A Nanobody at a Mixed Acidic and Apolar Face of Bacterial Kynurenine Formamidase

A protein surface that is partly greasy and partly charged asks two things of a binder at once: apolar side chains to cover the greasy part, and polar ones to satisfy the rest. The site considered here, on a bacterial kynurenine formamidase, is of this kind. A helical stretch offers Leu111, Tyr113 and Ala114, while Asp4, Glu12, Glu115 and Glu176 bring negative charge, and nearby backbone groups can take part in hydrogen bonds. The binder is a nanobody, a single antibody domain that reaches its target mainly through three loops, CDR1 to CDR3. Every effect on binding described below comes from a computed interface score, and every structure from modelling; nothing was measured. Residues are numbered sequentially along each chain.

Target sequence: MIKDISLSVSPEMIVWPNDPLVKIEQKISIKDGAPCNVSNLEMGVHTGTHIDAPFHFIDDGKKIEELNLDTLIGLCYVVAIESENYIKKEHLSKIDFNKYKRILFKTKNSLFYAEAKFNEKFISLSLEATNFLIENKVELIGIDYLSVEGFNSDGTVHREILKNNLVILEGINLIEIEEGEYELICLPLKLVGTDGSPARAILRNI

Starting nanobody sequence: DVQLVESGGGLVQPGGSLRLSCAASESILSKYLIAWYRQGPGEQRELVAVIFIDDKTGYADSVKGRFTISRDNAKNMVYLLMSNLRPEDTAVYYCNRRRREPWGQGTQVTVSS

Predicted structure:
């Protein structure tokens, strides 16, 4: 059974402050007498469910089309975090890092998608938790808001993750997902030369 | 703008049930995230339940397991089924597109023995 953990992309969706807004425009339509329907899409590459490439924070880092596909498909663990502000190192102690190299964080953030505006106080990774994940050879980190890193942070969390060649998956919706083991599939568009890409993220029960 | 009209409130005994309805002025309700909010006396409006564009649902901790949000696109309606009601559920209930102005008039739910 497939569980879609992607955000719907729509003009009303929340984006990171000052990021490009989503525009979806039907250019021609069957209802207007055309032989087909064709739409244009304008959106940022870090909007909705998306993957960050190292190039996002590291100027000579890998670009989105250079990511290892083997990292983007495979066994993952969804960990439920009961915190009001940070994912801390102690929240990670129960994870079997010998088995799981892809970790998805389920927090209260999923409900924040129902707010009118971007929530600046979303739950994010602490630096200590970030370093712990890197030390345990995690290959992919996902979170249920638009960033793994706090709104007022200086980019250190992203840099530590991306310079160590971990994949960042942001903007997933885990509201109907229970803690546990799944197979993750999260493939970005094969965009040439970009710092990120929208992706369709799904979980399969094992 | 899509206007939303709440109905179905009333007086109910503790442990009882009610179904609230949210009717849209246009037949495009399936294109929006819709949520129910409630406001008790002297309180701020709080999120109760949400239904996303793709029909995923979420609930505040205080109502999980007791309330169910659903959507009927054919009838252009969103519902909130409230079961095992408690006195603390007493509030005016509103449906809305993510806390956007203007709010409807709401529908009063009173749980009283």
């Amino acid at each position: 059974m497939i569980k879609d953990i992607s955000l719907s992309v729509s003009p009303e969706m929340i984006v990171w402050p000052n990021d490009p807004l989503v525009k979806i425009e039907q250019k021609i339509s069957i209802k207007d007498g055309a032989p087909c329907n064709v739409s244009n899409l304008e959106m940022g590459v870090h909007t909705g469910t998306h993957i960050d490439a190292p190039f996002h924070f590291i100027d000579d880092g890998k670009k989105i089309e250079e990511l290892n596909l083997d990292t983007l498909i495979g066994l993952c663990y969804v960990v439920a975090i009961e915190s009001e502000n940070y994912i801390k190192k102690e929240h990670l102690s129960k994870i079997d890092f010998n088995k799981y190299k892809r970790i998805l964080f389920k927090t209260k953030n999923s409900l924040f998608y129902a707010e009118a505006k971007f929530n600046e106080k979303f739950i994010s990774l602490s630096l200590e938790a970030t370093n712990f994940l890197i030390e345990n050879k995690v290959e992919l980190i996902g979170i249920d808001y638009l960033s793994v890193e706090g709104f007022n942070s200086d980019g250190t969390v992203h840099r530590e993750i991306l310079k160590n060649n971990l994949v960042i998956l942001e903007g997933i919706n885990l509201i109907e997902i229970e803690e546990g083991e799944y197979e993750l599939i999260c493939l970005p568009l094969k965009l040439v030369g970009t710092d990120g890409s929208p992706a369709r993220a799904i979980l399969r029960n094992i | 703008d899509v206007q939303l009209v709440e109905s179905g409130g009333g007086l109910v005994q503790p442990g009882g049930s009610l179904r609230l309805s949210c009717a849209a002025s246009e037949s495009i309700l399936s294109k929006y995230l819709i949520a129910w909010y409630r406001q008790g006396p002297g309180e701020q409006r709080e999120l109760v339940a949400v239904i996303f564009i793709d029909d995923k649902t979420g609930y505040a901790d205080s109502v999980k397991g007791r309330f169910t949000i659903s959507r009927d696109n054919a009838k252009n309606m969103v519902y909130l089924l409230m079961s095992n009601l408690r006195p603390e559920d007493t509030a005016v209930y509103y449906c809305n597109r993510r806390r956007r102005e203007p709010w409807g008039q709401g529908t009063q739910v009173t749980v009283s023995s």

In the starting model, the nanobody's CDR2 residue Phe52 lay against the target's Tyr113 and Ile175, and Lys56 reached the backbone of Asp4. In CDR3, Arg97 formed a salt bridge with the target's Glu12, and Arg98 bonded to that residue's backbone.

The first variant joined Phe52Ile in CDR2 to Arg98Lys in CDR3, and it ranked far lower than the start. The modelling gave no trustworthy placement, so the new contacts are unknown. Arg98 had also touched the target's Ala114 and Glu115 and shared a backbone-to-backbone hydrogen bond with Ala116. Isoleucine's lack of an aromatic ring may have weakened the contact with Tyr113, but the lysine could equally have been at fault. The start remained the running best.

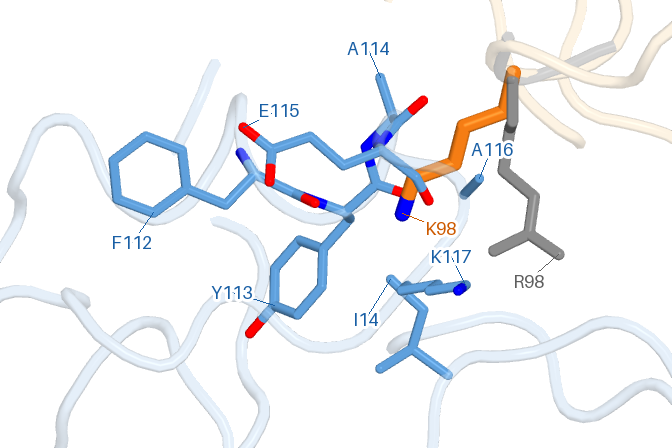
Arg98Lys set into the earlier pose, with the old side chain gray, the new one orange and target residues, including Ala114, Glu115 and Ala116, blue. The close-ups each come from a single predicted structure, whose polar contacts are dashed; the description keeps to bonds found in a majority of the models.

The next variant paired Phe52Gly with Arg99Lys, a CDR3 mutation, and was strongly disfavored by the calculation. Again no reliable pose emerged. Arg99 had only grazed the target's Ala116, whereas Phe52 had covered Tyr113 and Ile175. Glycine has no side chain to cover them, which probably mattered, although the two mutations were not separated. Neither was kept.

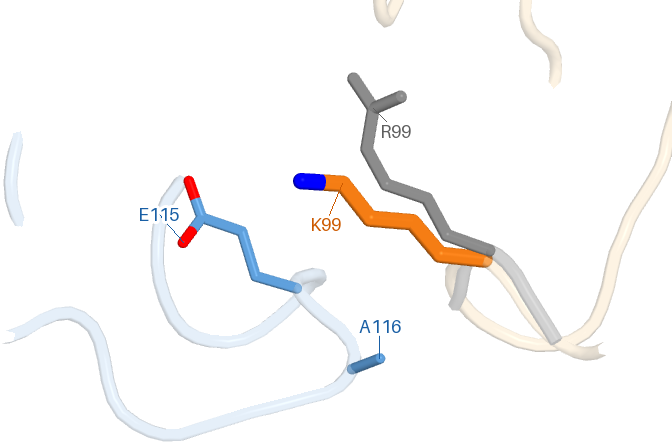
Arg99Lys set into the earlier pose, near the target's Glu115 and Ala116.

Ile53Asp in CDR2 and Arg98Gln in CDR3 came next, and this variant came out ahead in the prediction. Ile53 had rested on the target's Ser8; Asp53 formed a hydrogen bond with it. Gln98 gave up the bond to Glu12's backbone, but its side chain bonded to the backbones of Tyr113 and Glu115 and touched Ala114, Glu115 and Ala116. The nanobody's Tyr32 lost its contact with Glu12. A polar aspartate probably suited the serine better than isoleucine did, though the gain belongs to the pair. Both mutations were carried forward.

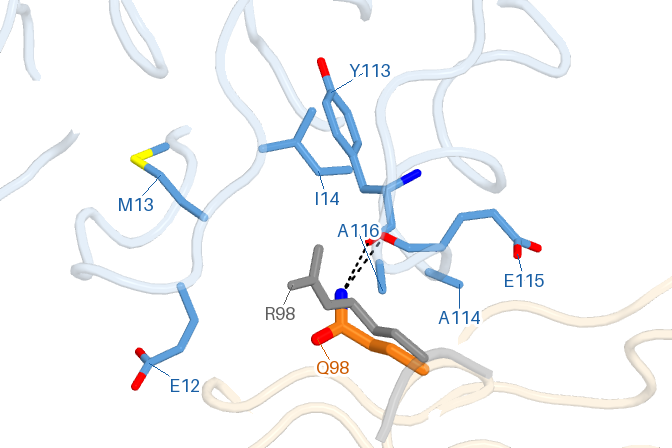
Arg98Gln beside the target's Tyr113, Ala114, Glu115 and Ala116.

On that background, Thr57Ile in CDR2 was combined with Arg99Lys, and computed binding stayed about level. In the new running best, Arg99 had come to form a salt bridge with the target's Glu115; Lys99 merely brushed it. Residue 57 kept its hydrogen bond to Glu176, which is made by the nanobody's backbone and so probably depends little on the side chain. The running best was unchanged.

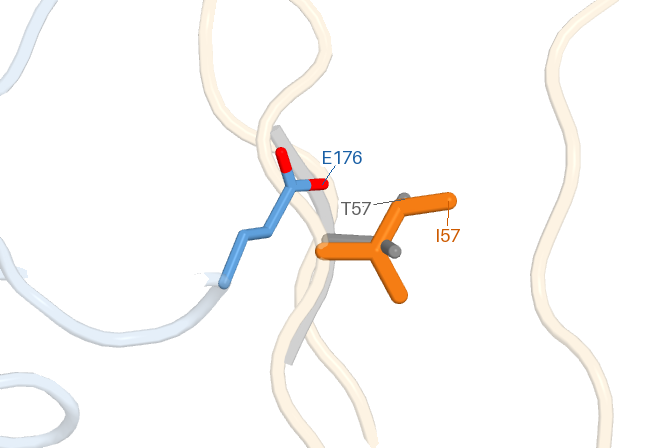
Thr57Ile beside the target's Glu176.

Leu33Phe in CDR1, together with Arg99Phe, was then expected to reduce affinity severely. Leu33 had lain against the target's Ala114 and Arg99 had paired with Glu115, but no dependable pose showed what replaced those contacts. One or both of the bulky aromatic rings may have been hard to accommodate. The pair was dropped.

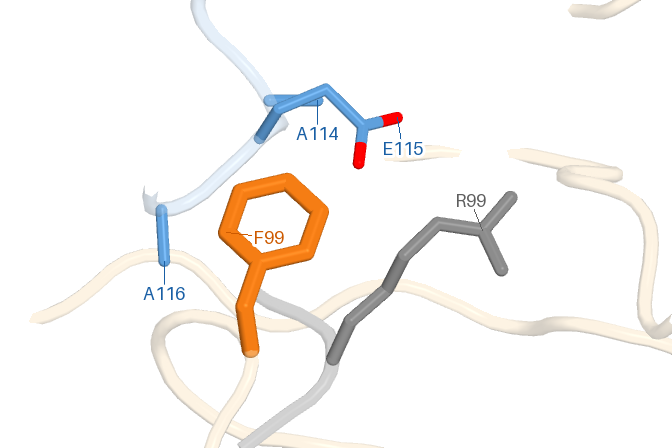
Arg99Phe set into the earlier pose, near the target's Ala114, Glu115 and Ala116.

The following variant carried Ile28Pro, in CDR1, and Arg99Gly; it ranked higher than the running best. The contacts do not explain why. Residue 28 had no steady contact with the target before or after, Gly99 lost the salt bridge to Glu115 and only skimmed Ala114 and Ala116, and Gln98 no longer rested on Ala116. The two mutations cannot be credited separately, but both were retained.

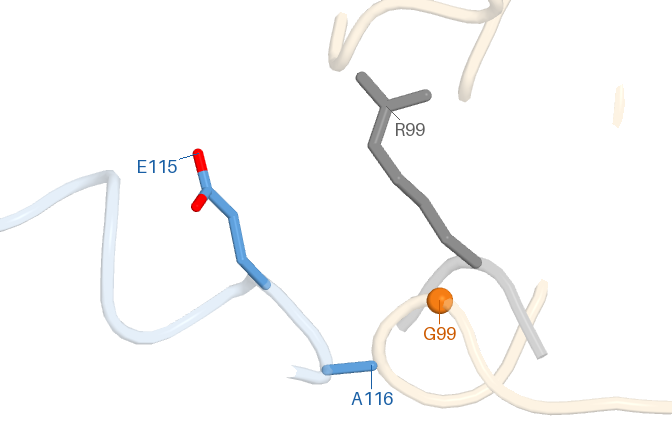
Arg99Gly near the target's Glu115 and Ala116.

Thr57Ala, tested alone, left the predicted ranking essentially where it was. The backbone hydrogen bond to the target's Glu176 persisted, consistent with a side chain of little importance here. Threonine stayed in the running best.

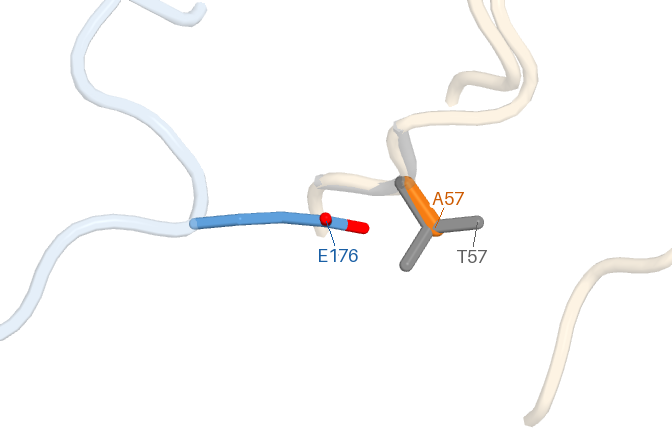
Thr57Ala beside the target's Glu176.

Leu33Ser, also a single mutation, was favored by the calculation. Ser33 had no steady contact of its own, whereas Leu33 had covered the target's Ala114. Its neighbors made up for this: the nanobody's Tyr37 gained a hydrogen bond to Glu115, Phe52 came to rest on Ala114, and Gln98 regained Ala116. The smaller side chain may have let these residues approach more closely. Leu33Ser joined the running best.

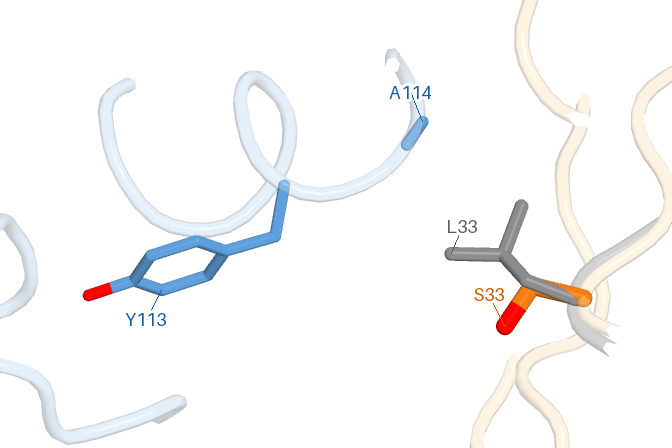
Leu33Ser near the target's Tyr113 and Ala114.

Asp55Gly in CDR2 and Gln98Asn in CDR3 were tried together, and the variant came out behind in the prediction. Residue 55 grazed the target's Glu176 both before and after. Asn98 kept its contacts with Glu115 and Ala116, including the backbone-to-backbone bond with Ala116, but lost Ala114 and the side-chain hydrogen bond to Tyr113's backbone. Asparagine is shorter than glutamine and probably fell short, though a contribution from Asp55Gly cannot be excluded. Neither mutation was adopted.

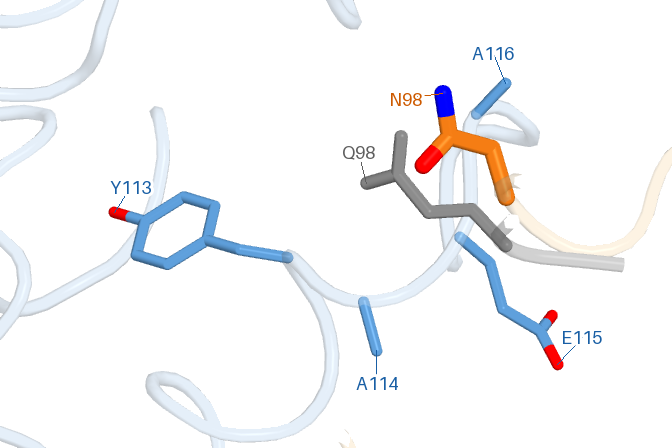
Gln98Asn beside the target's Tyr113, Ala114, Glu115 and Ala116.

Thr57Ile returned, this time alone, and made no appreciable difference to computed binding. The backbone bond to the target's Glu176 was again intact, as would be expected if the side chain mattered little. The running best kept its threonine.

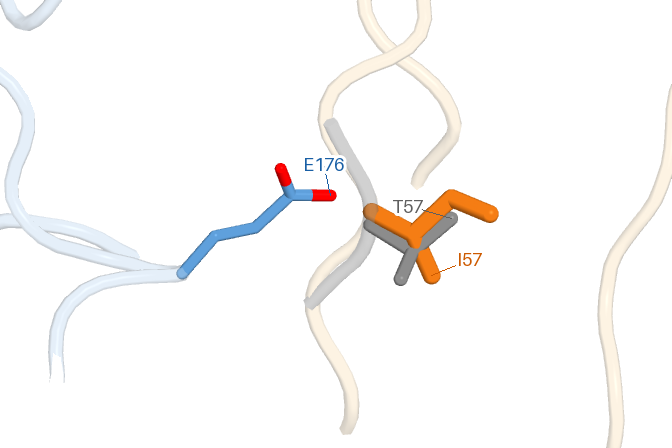
Thr57Ile, as a single mutation, beside the target's Glu176.

Phe52Trp with Arg100Ser, the latter in CDR3, ranked far lower. Trp52 actually touched more of the target, adding Leu111 and Ile175 to Tyr113 and Ala114. Arg100, however, had formed a salt bridge with Glu12, bonded to its backbone and lain against Ala116; Ser100 only grazed Ala116. Tyr37 also lost its bond to Glu115. Losing a positive charge opposite Glu12 was the likelier cause, but the tryptophan was not cleared. The variant was set aside.

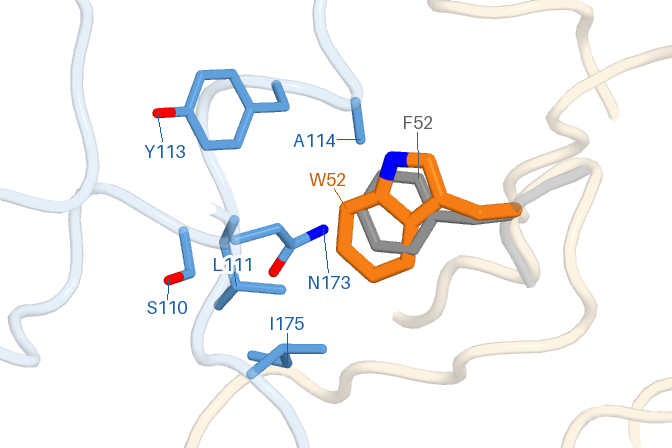
Phe52Trp among the target's Leu111, Tyr113, Ala114 and Ile175.

Lys56Tyr, a single CDR2 mutation, was disfavored by the calculation. The listed contacts alone would not have suggested it: Tyr56 still bonded to the backbone of the target's Asp4 and touched Ile175 and Glu176, while Phe52 gained Ile175 and Thr57 a further bond to Glu176. Tyrosine lacks lysine's positive charge, a plausible handicap beside Glu176. Lysine was kept.

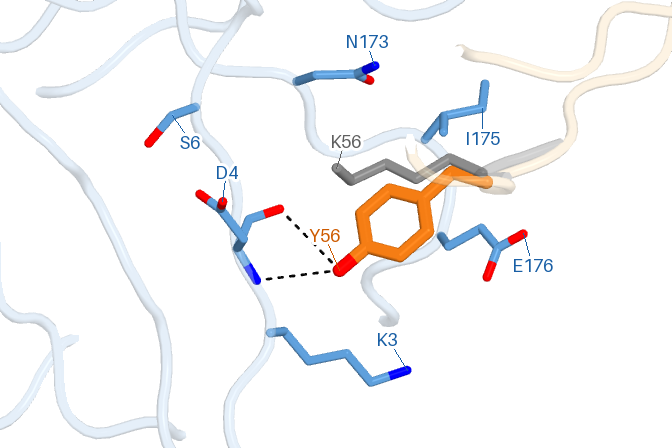
Lys56Tyr near the target's Asp4, Ile175 and Glu176.

With Lys56Ile and Thr57Tyr together, computed binding went down sharply, and no credible pose was found. Isoleucine can neither carry a charge nor make a side-chain hydrogen bond, so it probably could not replace lysine near the target's Asp4 and Glu176. How much Tyr57 contributed is unknown. The running best stood.

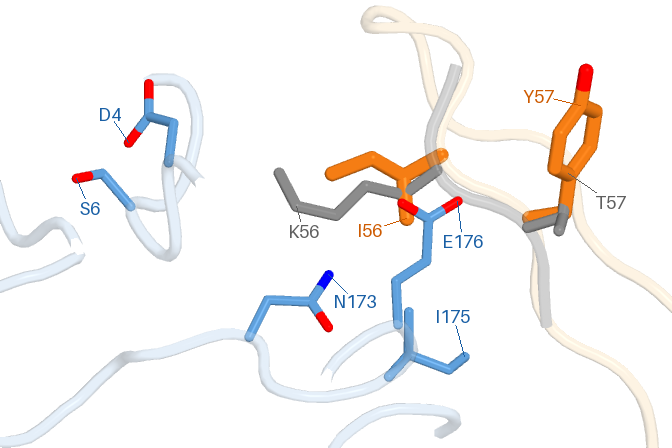
Lys56Ile and Thr57Tyr near the target's Asp4, Ile175 and Glu176.

Phe52Tyr and Gly58Ser, both in CDR2, made a variant expected to reduce affinity greatly. The model offered no reliable placement. Phe52 had rested on the target's Tyr113 and Ala114, and Gly58 had skimmed Leu111 and Ile175. Tyrosine's added hydroxyl may have been unwelcome in this largely apolar contact, but the serine may also have interfered. Neither mutation was taken up.

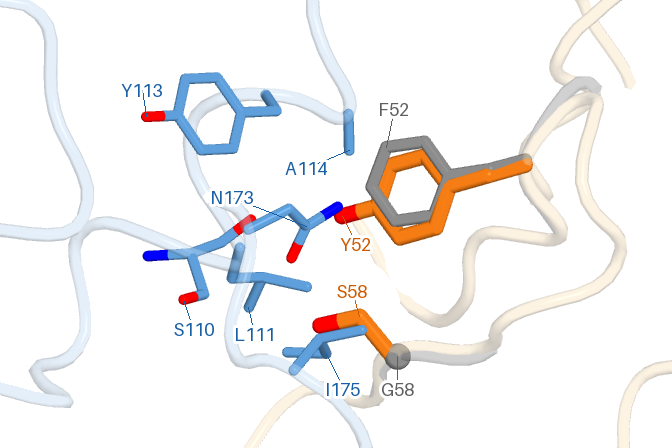
Phe52Tyr and Gly58Ser set into the earlier pose, near the target's Leu111, Tyr113, Ala114 and Ile175.

Phe52Leu with Arg97Phe, in CDR3, fell far behind in the prediction. Leu52 still covered the target's Tyr113 and Ala114 and added Ile175, but Phe97 found no steady contact in place of the salt bridge to Glu12. The nanobody settled differently, and Leu47 lost Ala114, Lys56 its bond to Asp4's backbone, and Gln98 its bond to Tyr113's backbone. The missing charge at position 97 was a likely cause, though the two mutations were not separated. The running best was left as it was.

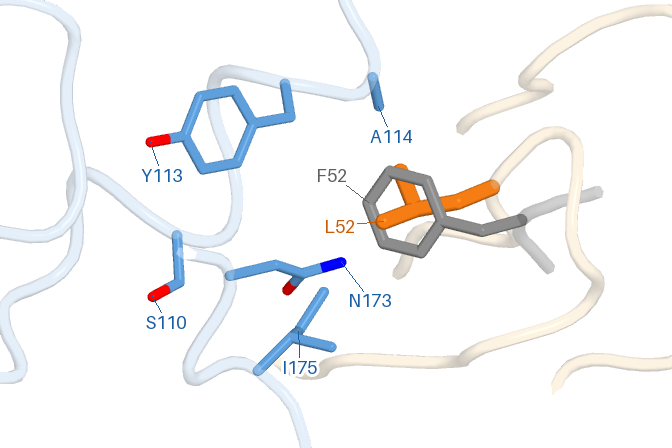
Phe52Leu near the target's Tyr113, Ala114 and Ile175.

The overall best was therefore the variant completed by Leu33Ser, which also carried Ile28Pro, Ile53Asp, Arg98Gln and Arg99Gly. It ranked far higher than the start, with moderate confidence in its modelled interface. Whether it binds in reality is unknown.

Sequence of the best design: DVQLVESGGGLVQPGGSLRLSCAASESPLSKYSIAWYRQGPGEQRELVAVIFDDDKTGYADSVKGRFTISRDNAKNMVYLLMSNLRPEDTAVYYCNRQGREPWGQGTQVTVSS

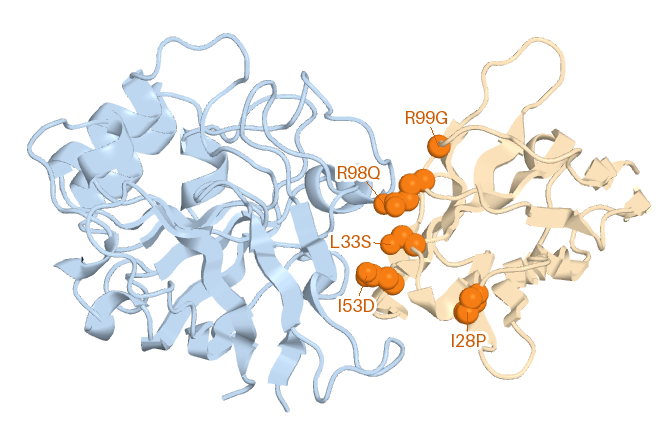
The whole modelled complex, with the target pale blue, the nanobody pale orange and the side chains that differ from the start shown as orange spheres.

For this target, the predictions favored a binder that met charge with charge and kept its apolar contacts compact. Arginines at 97 and 100 faced Glu12, and the variants that replaced either one fell far behind, though always with a change at Phe52 as well. Lysine at 56 suited the surroundings of Asp4 and Glu176; tyrosine alone was worse there, and isoleucine, tested with Thr57Tyr, fared very badly. Phenylalanine at 52 covered Tyr113 and Ala114, and none of its replacements, whether smaller, larger or more polar, appeared in a successful variant, although each came with a second mutation. Glutamine at 98 had the length and polarity to reach the backbone of Tyr113, while aspartate at 53 matched Ser8; these two arrived together, so their shares remain uncertain.

Elsewhere, less was enough. Serine at 33 was favored on its own, and glycine at 99 was accepted alongside Ile28Pro, whereas phenylalanine at both 33 and 99 was strongly disfavored. Position 57 tolerated alanine or isoleucine because, it seems, its backbone made the useful bond. The predictions thus advised against removing positive charge near Glu12 or Glu176, shortening residue 98 to asparagine, or crowding positions 33 and 99 with aromatic rings. They also carried a caution: Trp52 and Leu52 both gained contacts in variants that ranked far lower, so touching more of the target was no guarantee of stronger predicted binding.